User: How can a small protein grip a surface where exposed hydrophobic side chains lie among acidic ones? The target is palmitoyl-protein thioesterase ABHD10 from Chloroflexota, and the binder has 85 residues.

Target: MAKCNLIFIHGLQSSSQGDKATLLRGLYPEILTPDFSGNLEARLAQLDRIIADRRDWIIIGSSLGGLMATLTACQHPERIKKLVLLAPALVWPDFVENPPAPVNVPVVIYHGEGDTVVPIEIARTLAQKVFTNLEFHAVEDDHGLYKTAHALDWASTIEGLGGWVEGLHGL

Starting binder: MARLRKEDFDPEALAAIEKLADAYVRRLRKRGNGEIAEAYERYRRRPDGVEFLLKTAEELIMFGNAAFDSPEARAAVEKIRRARR

Here is the predicted structure of the unmutated complex.
Amino acid sequence: MAKCNLIFIHGLQSSSQGDKATLLRGLYPEILTPDFSGNLEARLAQLDRIIADRRDWIIIGSSLGGLMATLTACQHPERIKKLVLLAPALVWPDFVENPPAPVNVPVVIYHGEGDTVVPIEIARTLAQKVFTNLEFHAVEDDHGLYKTAHALDWASTIEGLGGWVEGLHGL
Amino acid sequence: MARLRKEDFDPEALAAIEKLADAYVRRLRKRGNGEIAEAYERYRRRPDGVEFLLKTAEELIMFGNAAFDSPEARAAVEKIRRARR
Repeated sequence: MAKCNLIFIHGLQSSSQGDKATLLRGLYPEILTPDFSGNLEARLAQLDRIIADRRDWIIIGSSLGGLMATLTACQHPERIKKLVLLAPALVWPDFVENPPAPVNVPVVIYHGEGDTVVPIEIARTLAQKVFTNLEFHAVEDDHGLYKTAHALDWASTIEGLGGWVEGLHGL
Repeated sequence: MARLRKEDFDPEALAAIEKLADAYVRRLRKRGNGEIAEAYERYRRRPDGVEFLLKTAEELIMFGNAAFDSPEARAAVEKIRRARR
């Protein structure tokens, strides 16, 4: 596997001890799963310190963490290899009113058709305005996406089958 | 899976949140965000749209938009949150 910097960003009312963070640490022991606290500005400052000047980030973000990942990729597209967003909270009012310029970073989104917190129609519309390289998956789930996260083929979602084969030899 | 319904909440608290949402929609339209404003309006009119309406109000009030932050709005949000269990 080619080395990438892998980080998971939890949502507003979750932590590094939440279900998705725990799942991902089990699959990828090297993944960063920091705790974020405070308002959005404080959380973004914490994320900026972690990202620092490093590159080749693959960011997995859930809900508010998905918004944080989006804002980071828009500010530092050259540092971000890919986003995987789970029900990203793009409906955040300041984001809706003042969207960043579109970015071509590869983005995969999973969103529950039953999401009553971030309605899928609105989320899709906002995502299409910001991401020019977007793969959007509507799934049968709610805002938590717990069923989807546990069923997902994370290896294919993060790297795609062909990508790491090119980085490792041996075929 | 029980979704929250507007009729499940105190009418006065809900009316305060709807008033805040009306103001937000007006600002969206004024600032050229009409497509999102209309999607917002379609969703908030649903009987099960109250959860999105509440989250929007919380984000406008509690996470950095002073124009919508007031004691009345905060009280309405808290009353609705207590009823959600």

Model: It has to cover greasy patches without burying charges that have no partner. All structures and binding outcomes here are computed predictions, not measurements. Each design alters the baseline, the best binder so far.

User: Binder Y43, in helix 2, rests on target P119. Is Y43->M a stronger binder than the baseline?

Model: No, it is predicted to be weaker, with no reliable pose. Flexible methionine may lose the flat face that an aromatic ring offers proline.

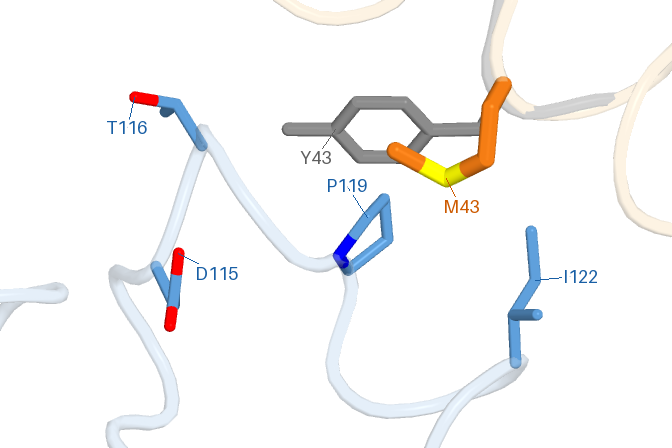
Y43->M beside target P119 and I122, with the old side chain gray, the new one orange and the target blue. Dashes in these pictures mark polar contacts in a single prediction; the discussion ignores those that don't recur across predictions.

User: R27, in helix 1, forms a salt bridge with target E97. Does binding survive R27->H intact?

Model: No, it weakens in the prediction, and the docking is uncertain. Histidine is shorter and mostly neutral, so it probably cannot keep the ion pair.

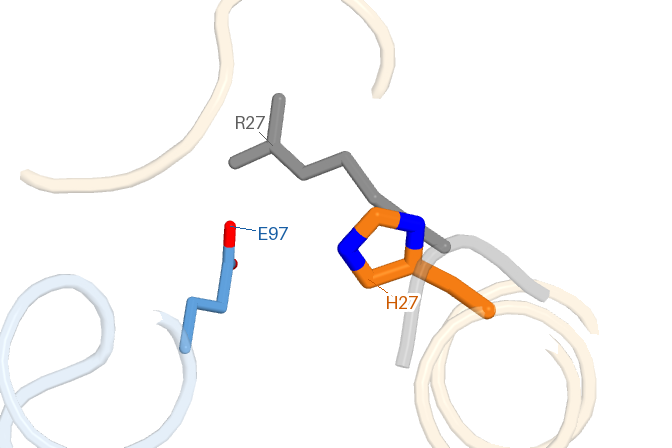
R27->H beside target E97.

User: What is the expected outcome of R27->Q with A39->E? R27 pairs with target E97, while A39, in helix 2, grazes target E121 and I122.

Model: Probably greatly diminished binding, with no trustworthy pose. Losing the bridge and placing an acid near target E121 could both hurt.

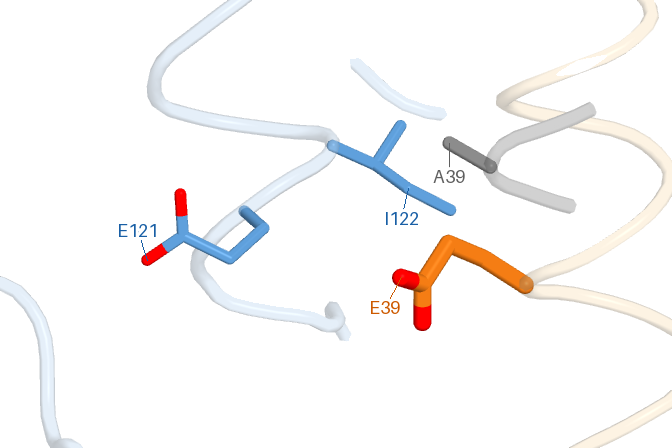
A39->E beside target E121 and I122.

User: R42 pairs with target E121. F52, in helix 3, lies against target P119 and I122 and hydrogen-bonds backbone to backbone with target T116. I'm curious whether R42->D with F52->K holds the target more firmly.

Model: No, far less firmly by prediction, and no convincing complex emerges. Aspartate may repel target E121, and lysine would bring charge onto a nonpolar patch. Either could be responsible.

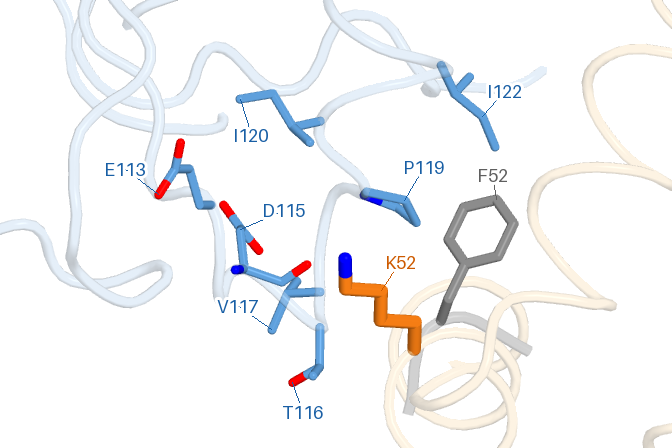
F52->K, laid onto the earlier pose, near target T116, P119 and I122.

User: Judge Y43->E, which replaces the ring on target P119. Does binding drop?

Model: Yes, predicted binding drops and the placement is unreliable. A carboxylate is probably a poor cover for proline.

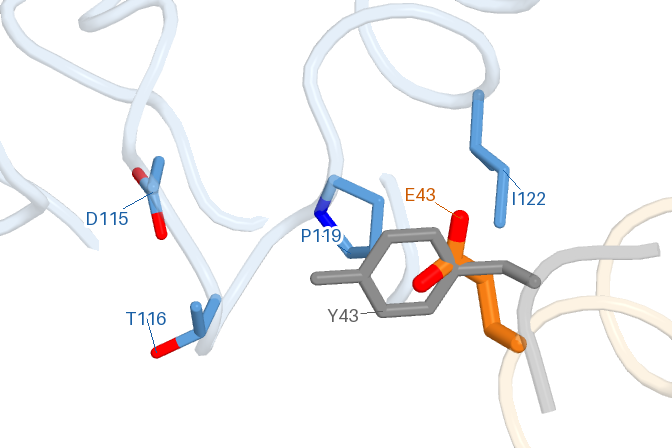
Y43->E near target D115, P119 and I122.

User: R3, in a loop, leans on target T116. Is R3->L stronger than the baseline?

Model: No, it is modelled as weaker, without a dependable pose. This polar edge may suit arginine's reach and hydrogen bonding better than a hydrophobe.

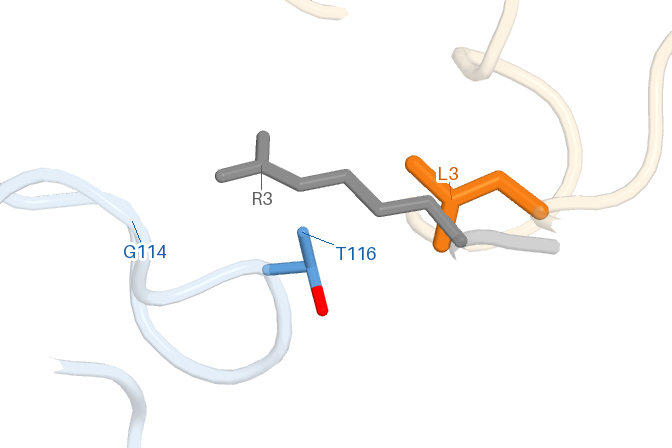
R3->L beside target G114 and T116.

User: Does binding survive R42->Y with Y43->W, at the contacts with target E121 and P119 respectively?

Model: No, it is expected to weaken, and the pose is doubtful. The salt bridge is given up and tryptophan may be too bulky, but the effects cannot be separated.

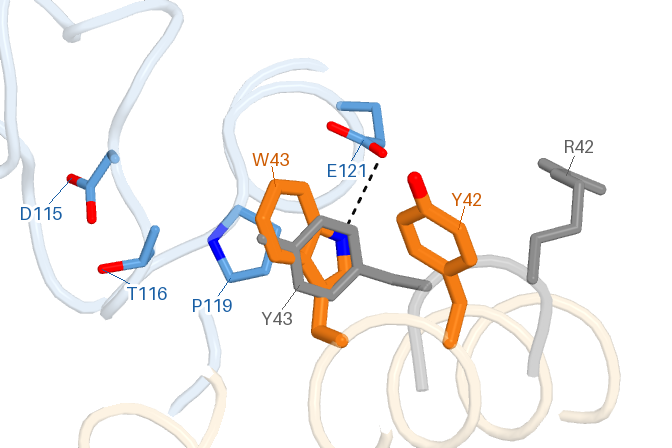
R42->Y and Y43->W near target P119 and E121.

User: Y24, in helix 1, touches target P93 and E97, and loop residue N33 brushes target V96 and E97. What should I expect from Y24->Q with N33->L?

Model: Probably diminished binding, with no clear docking. Losing the ring against target P93 is one plausible cause, though the loop change may matter too.

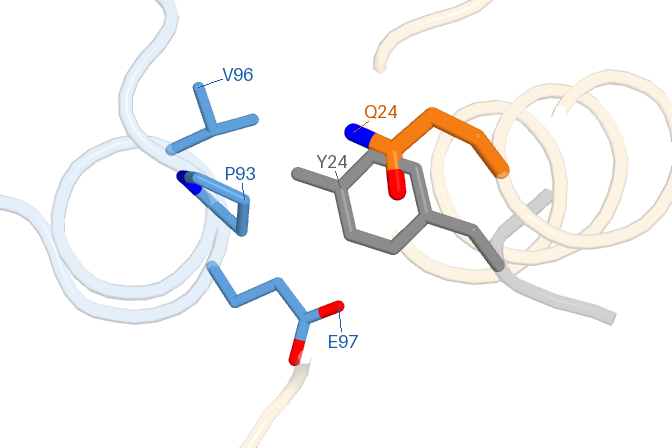
Y24->Q near target P93, V96 and E97.

User: Would Y24->K with E59->A hold the target more firmly? Y24 meets target P93 and E97, and E59, in helix 3, meets target W92 and P93.

Model: No, less firmly in the model, which cannot place it with confidence. Any attraction between lysine and target E97 apparently fails to offset what the two substitutions remove.

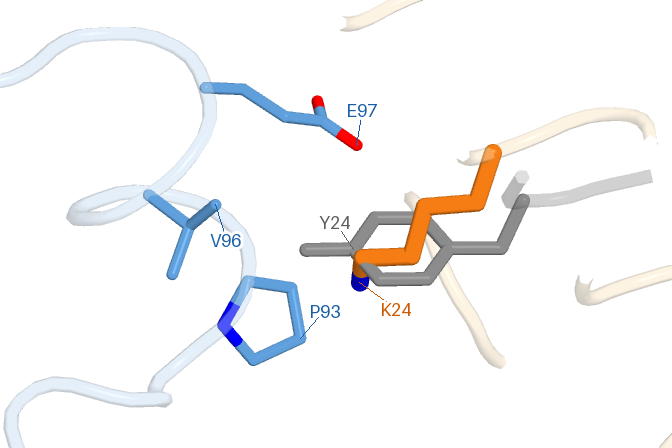
Y24->K near target P93 and E97.

User: Judge Y24->E with E51->Q. Y24 covers target P93 and E97, and E51, in helix 3, hydrogen-bonds to target T116. Does binding drop?

Model: Yes, it is predicted to drop sharply, leaving the pose unresolved. Swapping a ring for an acid beside target E97 could be costly, though E51->Q may contribute.

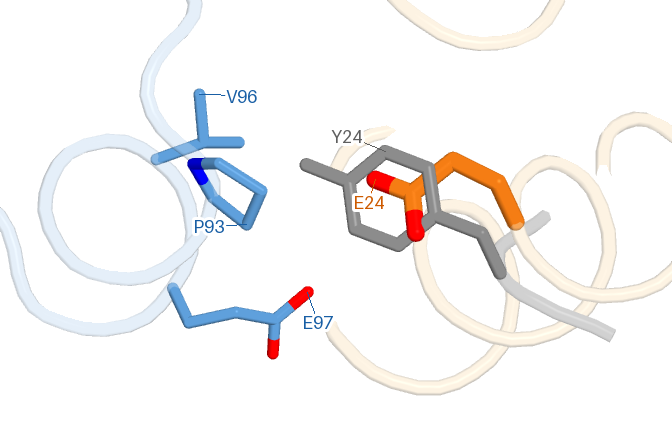
Y24->E near target P93 and E97.

User: Is R27->N with A39->D stronger? R27 bridges to target E97, and A39 lightly touches target E121 and I122.

Model: No, it is computed to be much weaker, with no credible pose. As with the earlier pair here, a lost positive charge and an added acid probably suit this acidic surface badly.

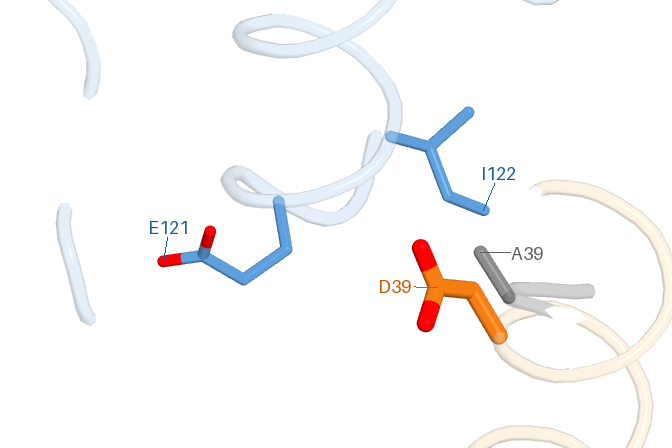
A39->D beside target E121 and I122.

User: In helix 3, K55 contacts target V117, and F63 contacts target L12 and W92. Does binding survive K55->H with F63->Q?

Model: Yes, and it is predicted to improve, so this becomes the baseline. H55 keeps target V117, while Q63 leaves target L12 and lies against W92, P93 and D94. Binder Y24 loses target E97, and binder E51 loses its hydrogen bond. An amide may suit the polar edge near target D94, but neither substitution is tested alone.

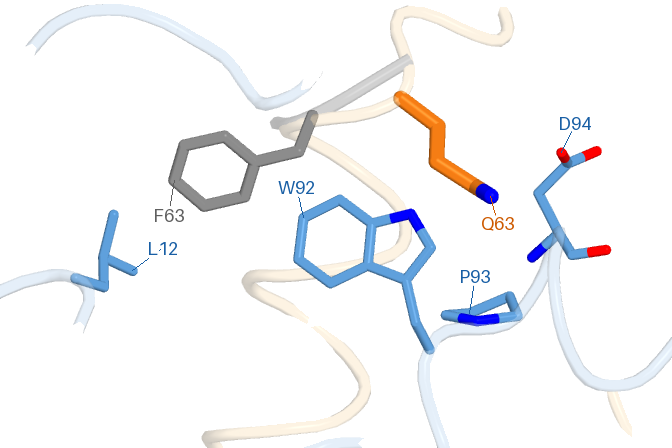
F63->Q among target L12, W92, P93 and D94.

User: What is the expected outcome of E59->A with L60->F? E59 touches target W92 and P93, and L60 touches target P93.

Model: Probably improved binding, and both carry into the baseline. A59 keeps target W92, and F60 covers target P93, which binder Q63 leaves. Binder H55 now packs against and hydrogen-bonds to target W92, and binder F52 reaches target V91. Trimming the acid and adding a ring may let helix 3 seat better. E59->A also appeared in a weaker design, so it cannot take the credit by itself.

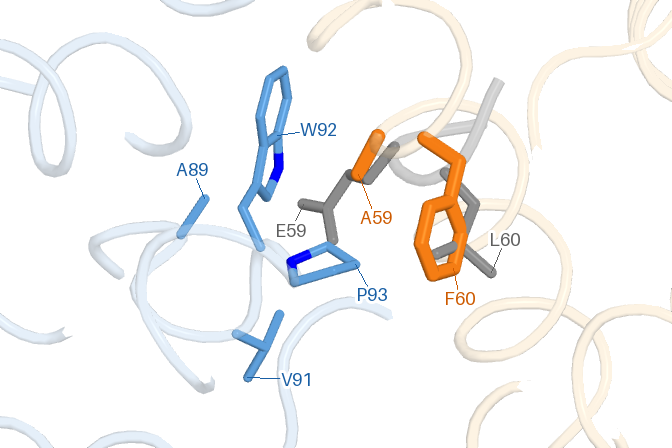
E59->A and L60->F near target V91, W92 and P93.

User: T56 skims target P93. Q63 rests on target W92 and now hydrogen-bonds to the side chain and backbone of target D94. Do T56->Y and Q63->Y give a firmer hold?

Model: No, a far looser one is predicted. Y56 meets target P93, and Y63 meets target L12, G38, N39 and W92, without the bonds to D94. Binder Y40 gains contacts with target V91 and I122, but binder F52 loses both, and binder H55 loses its hydrogen bond. The two large rings may displace helix 3.

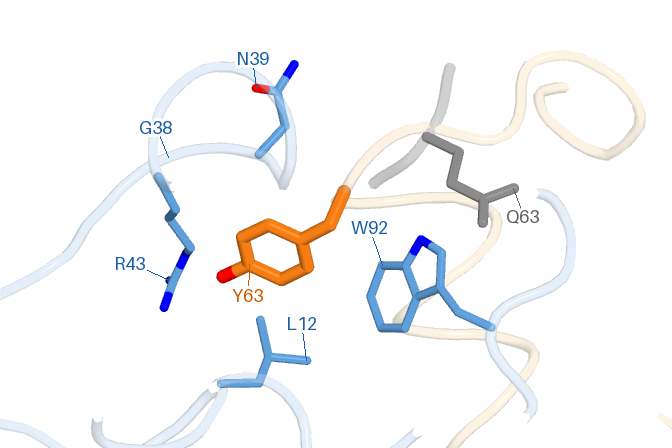
Q63->Y near target L12, G38, N39 and W92, with the old binder laid onto the new pose.

User: Judge A39->L, where the alanine now sits against target I122. Does binding drop?

Model: No, it climbs in the prediction, and this becomes the baseline. L39 contacts target E121 and I122, and binder Y43 also reaches target I122. Leucine probably fills spare room without the repulsion an acid would bring.

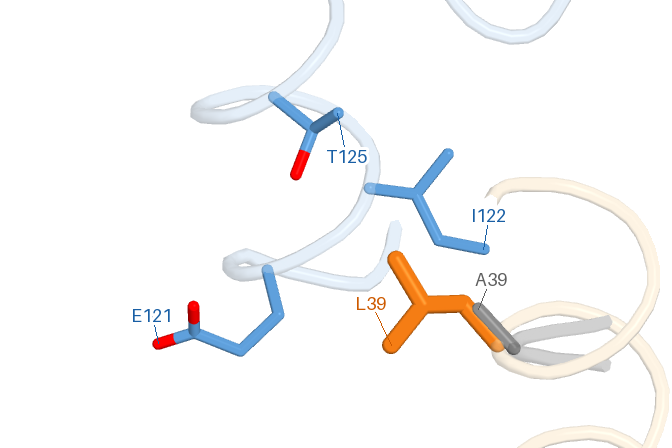
A39->L near target E121, I122 and T125.

User: L28, in helix 1, grazes target V96 and E97, and E51 lies on target T116 and V117. Is L28->H with E51->Y stronger than the baseline?

Model: No, it is predicted to be much weaker. H28 contacts target V96, and Y51 keeps only target T116. Binder A59 gains target P93, but binder R31 loses its salt bridge to target E97 and binder F52 loses target V91. Either substitution could have shifted the fit.

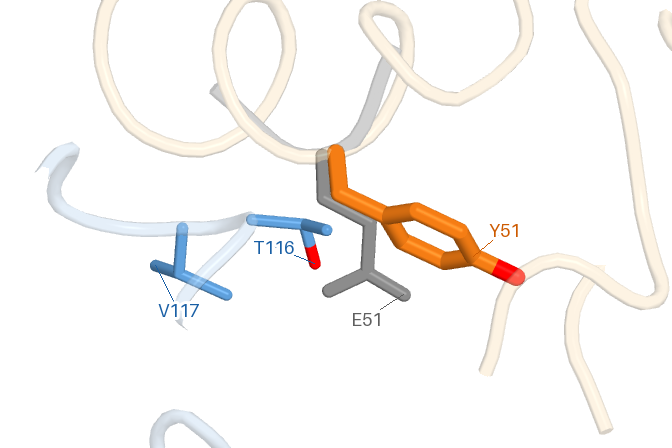
E51->Y beside target T116 and V117.

User: Which design is best overall?

Model: The one carrying A39->L, K55->H, E59->A, L60->F and F63->Q. Its predicted binding is far better than the start's, and its interface is confidently modelled.

Final binder: MARLRKEDFDPEALAAIEKLADAYVRRLRKRGNGEIAELYERYRRRPDGVEFLLHTAEAFIMQGNAAFDSPEARAAVEKIRRARR

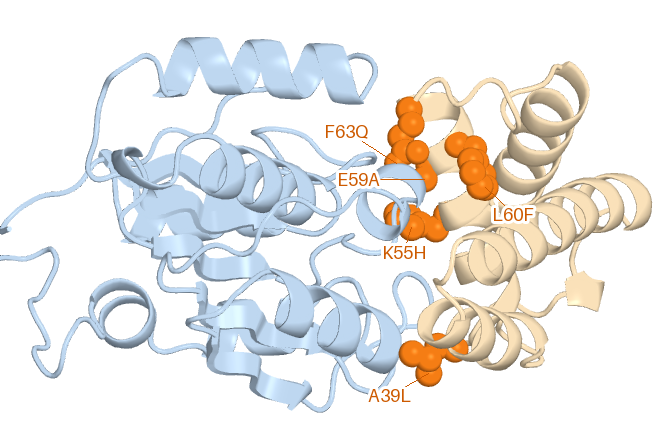
The final complex, with the target pale blue, the binder pale orange and side chains that differ from the start as orange spheres.

User: What does this target want from a binder?

Model: The predictions favor nonpolar cover over target P119 and I122, supplied by binder L39, Y43 and F52, with I36 alongside. Around target W92 and P93 they favor binder Y24, H55, a small A59 and an aromatic F60. The acidic edge suits polar partners: binder R27 and R31 for target E97, and binder Q63 for target D94. Binder R3 and E51 flank target T116.

They disfavor replacing R3, R27 or Y43 with the residues tried. With less certainty, since these changes came in pairs, they argue against acids at binder positions 24, 39 and 42, lysine at 52, and tyrosines at 51, 56 and 63.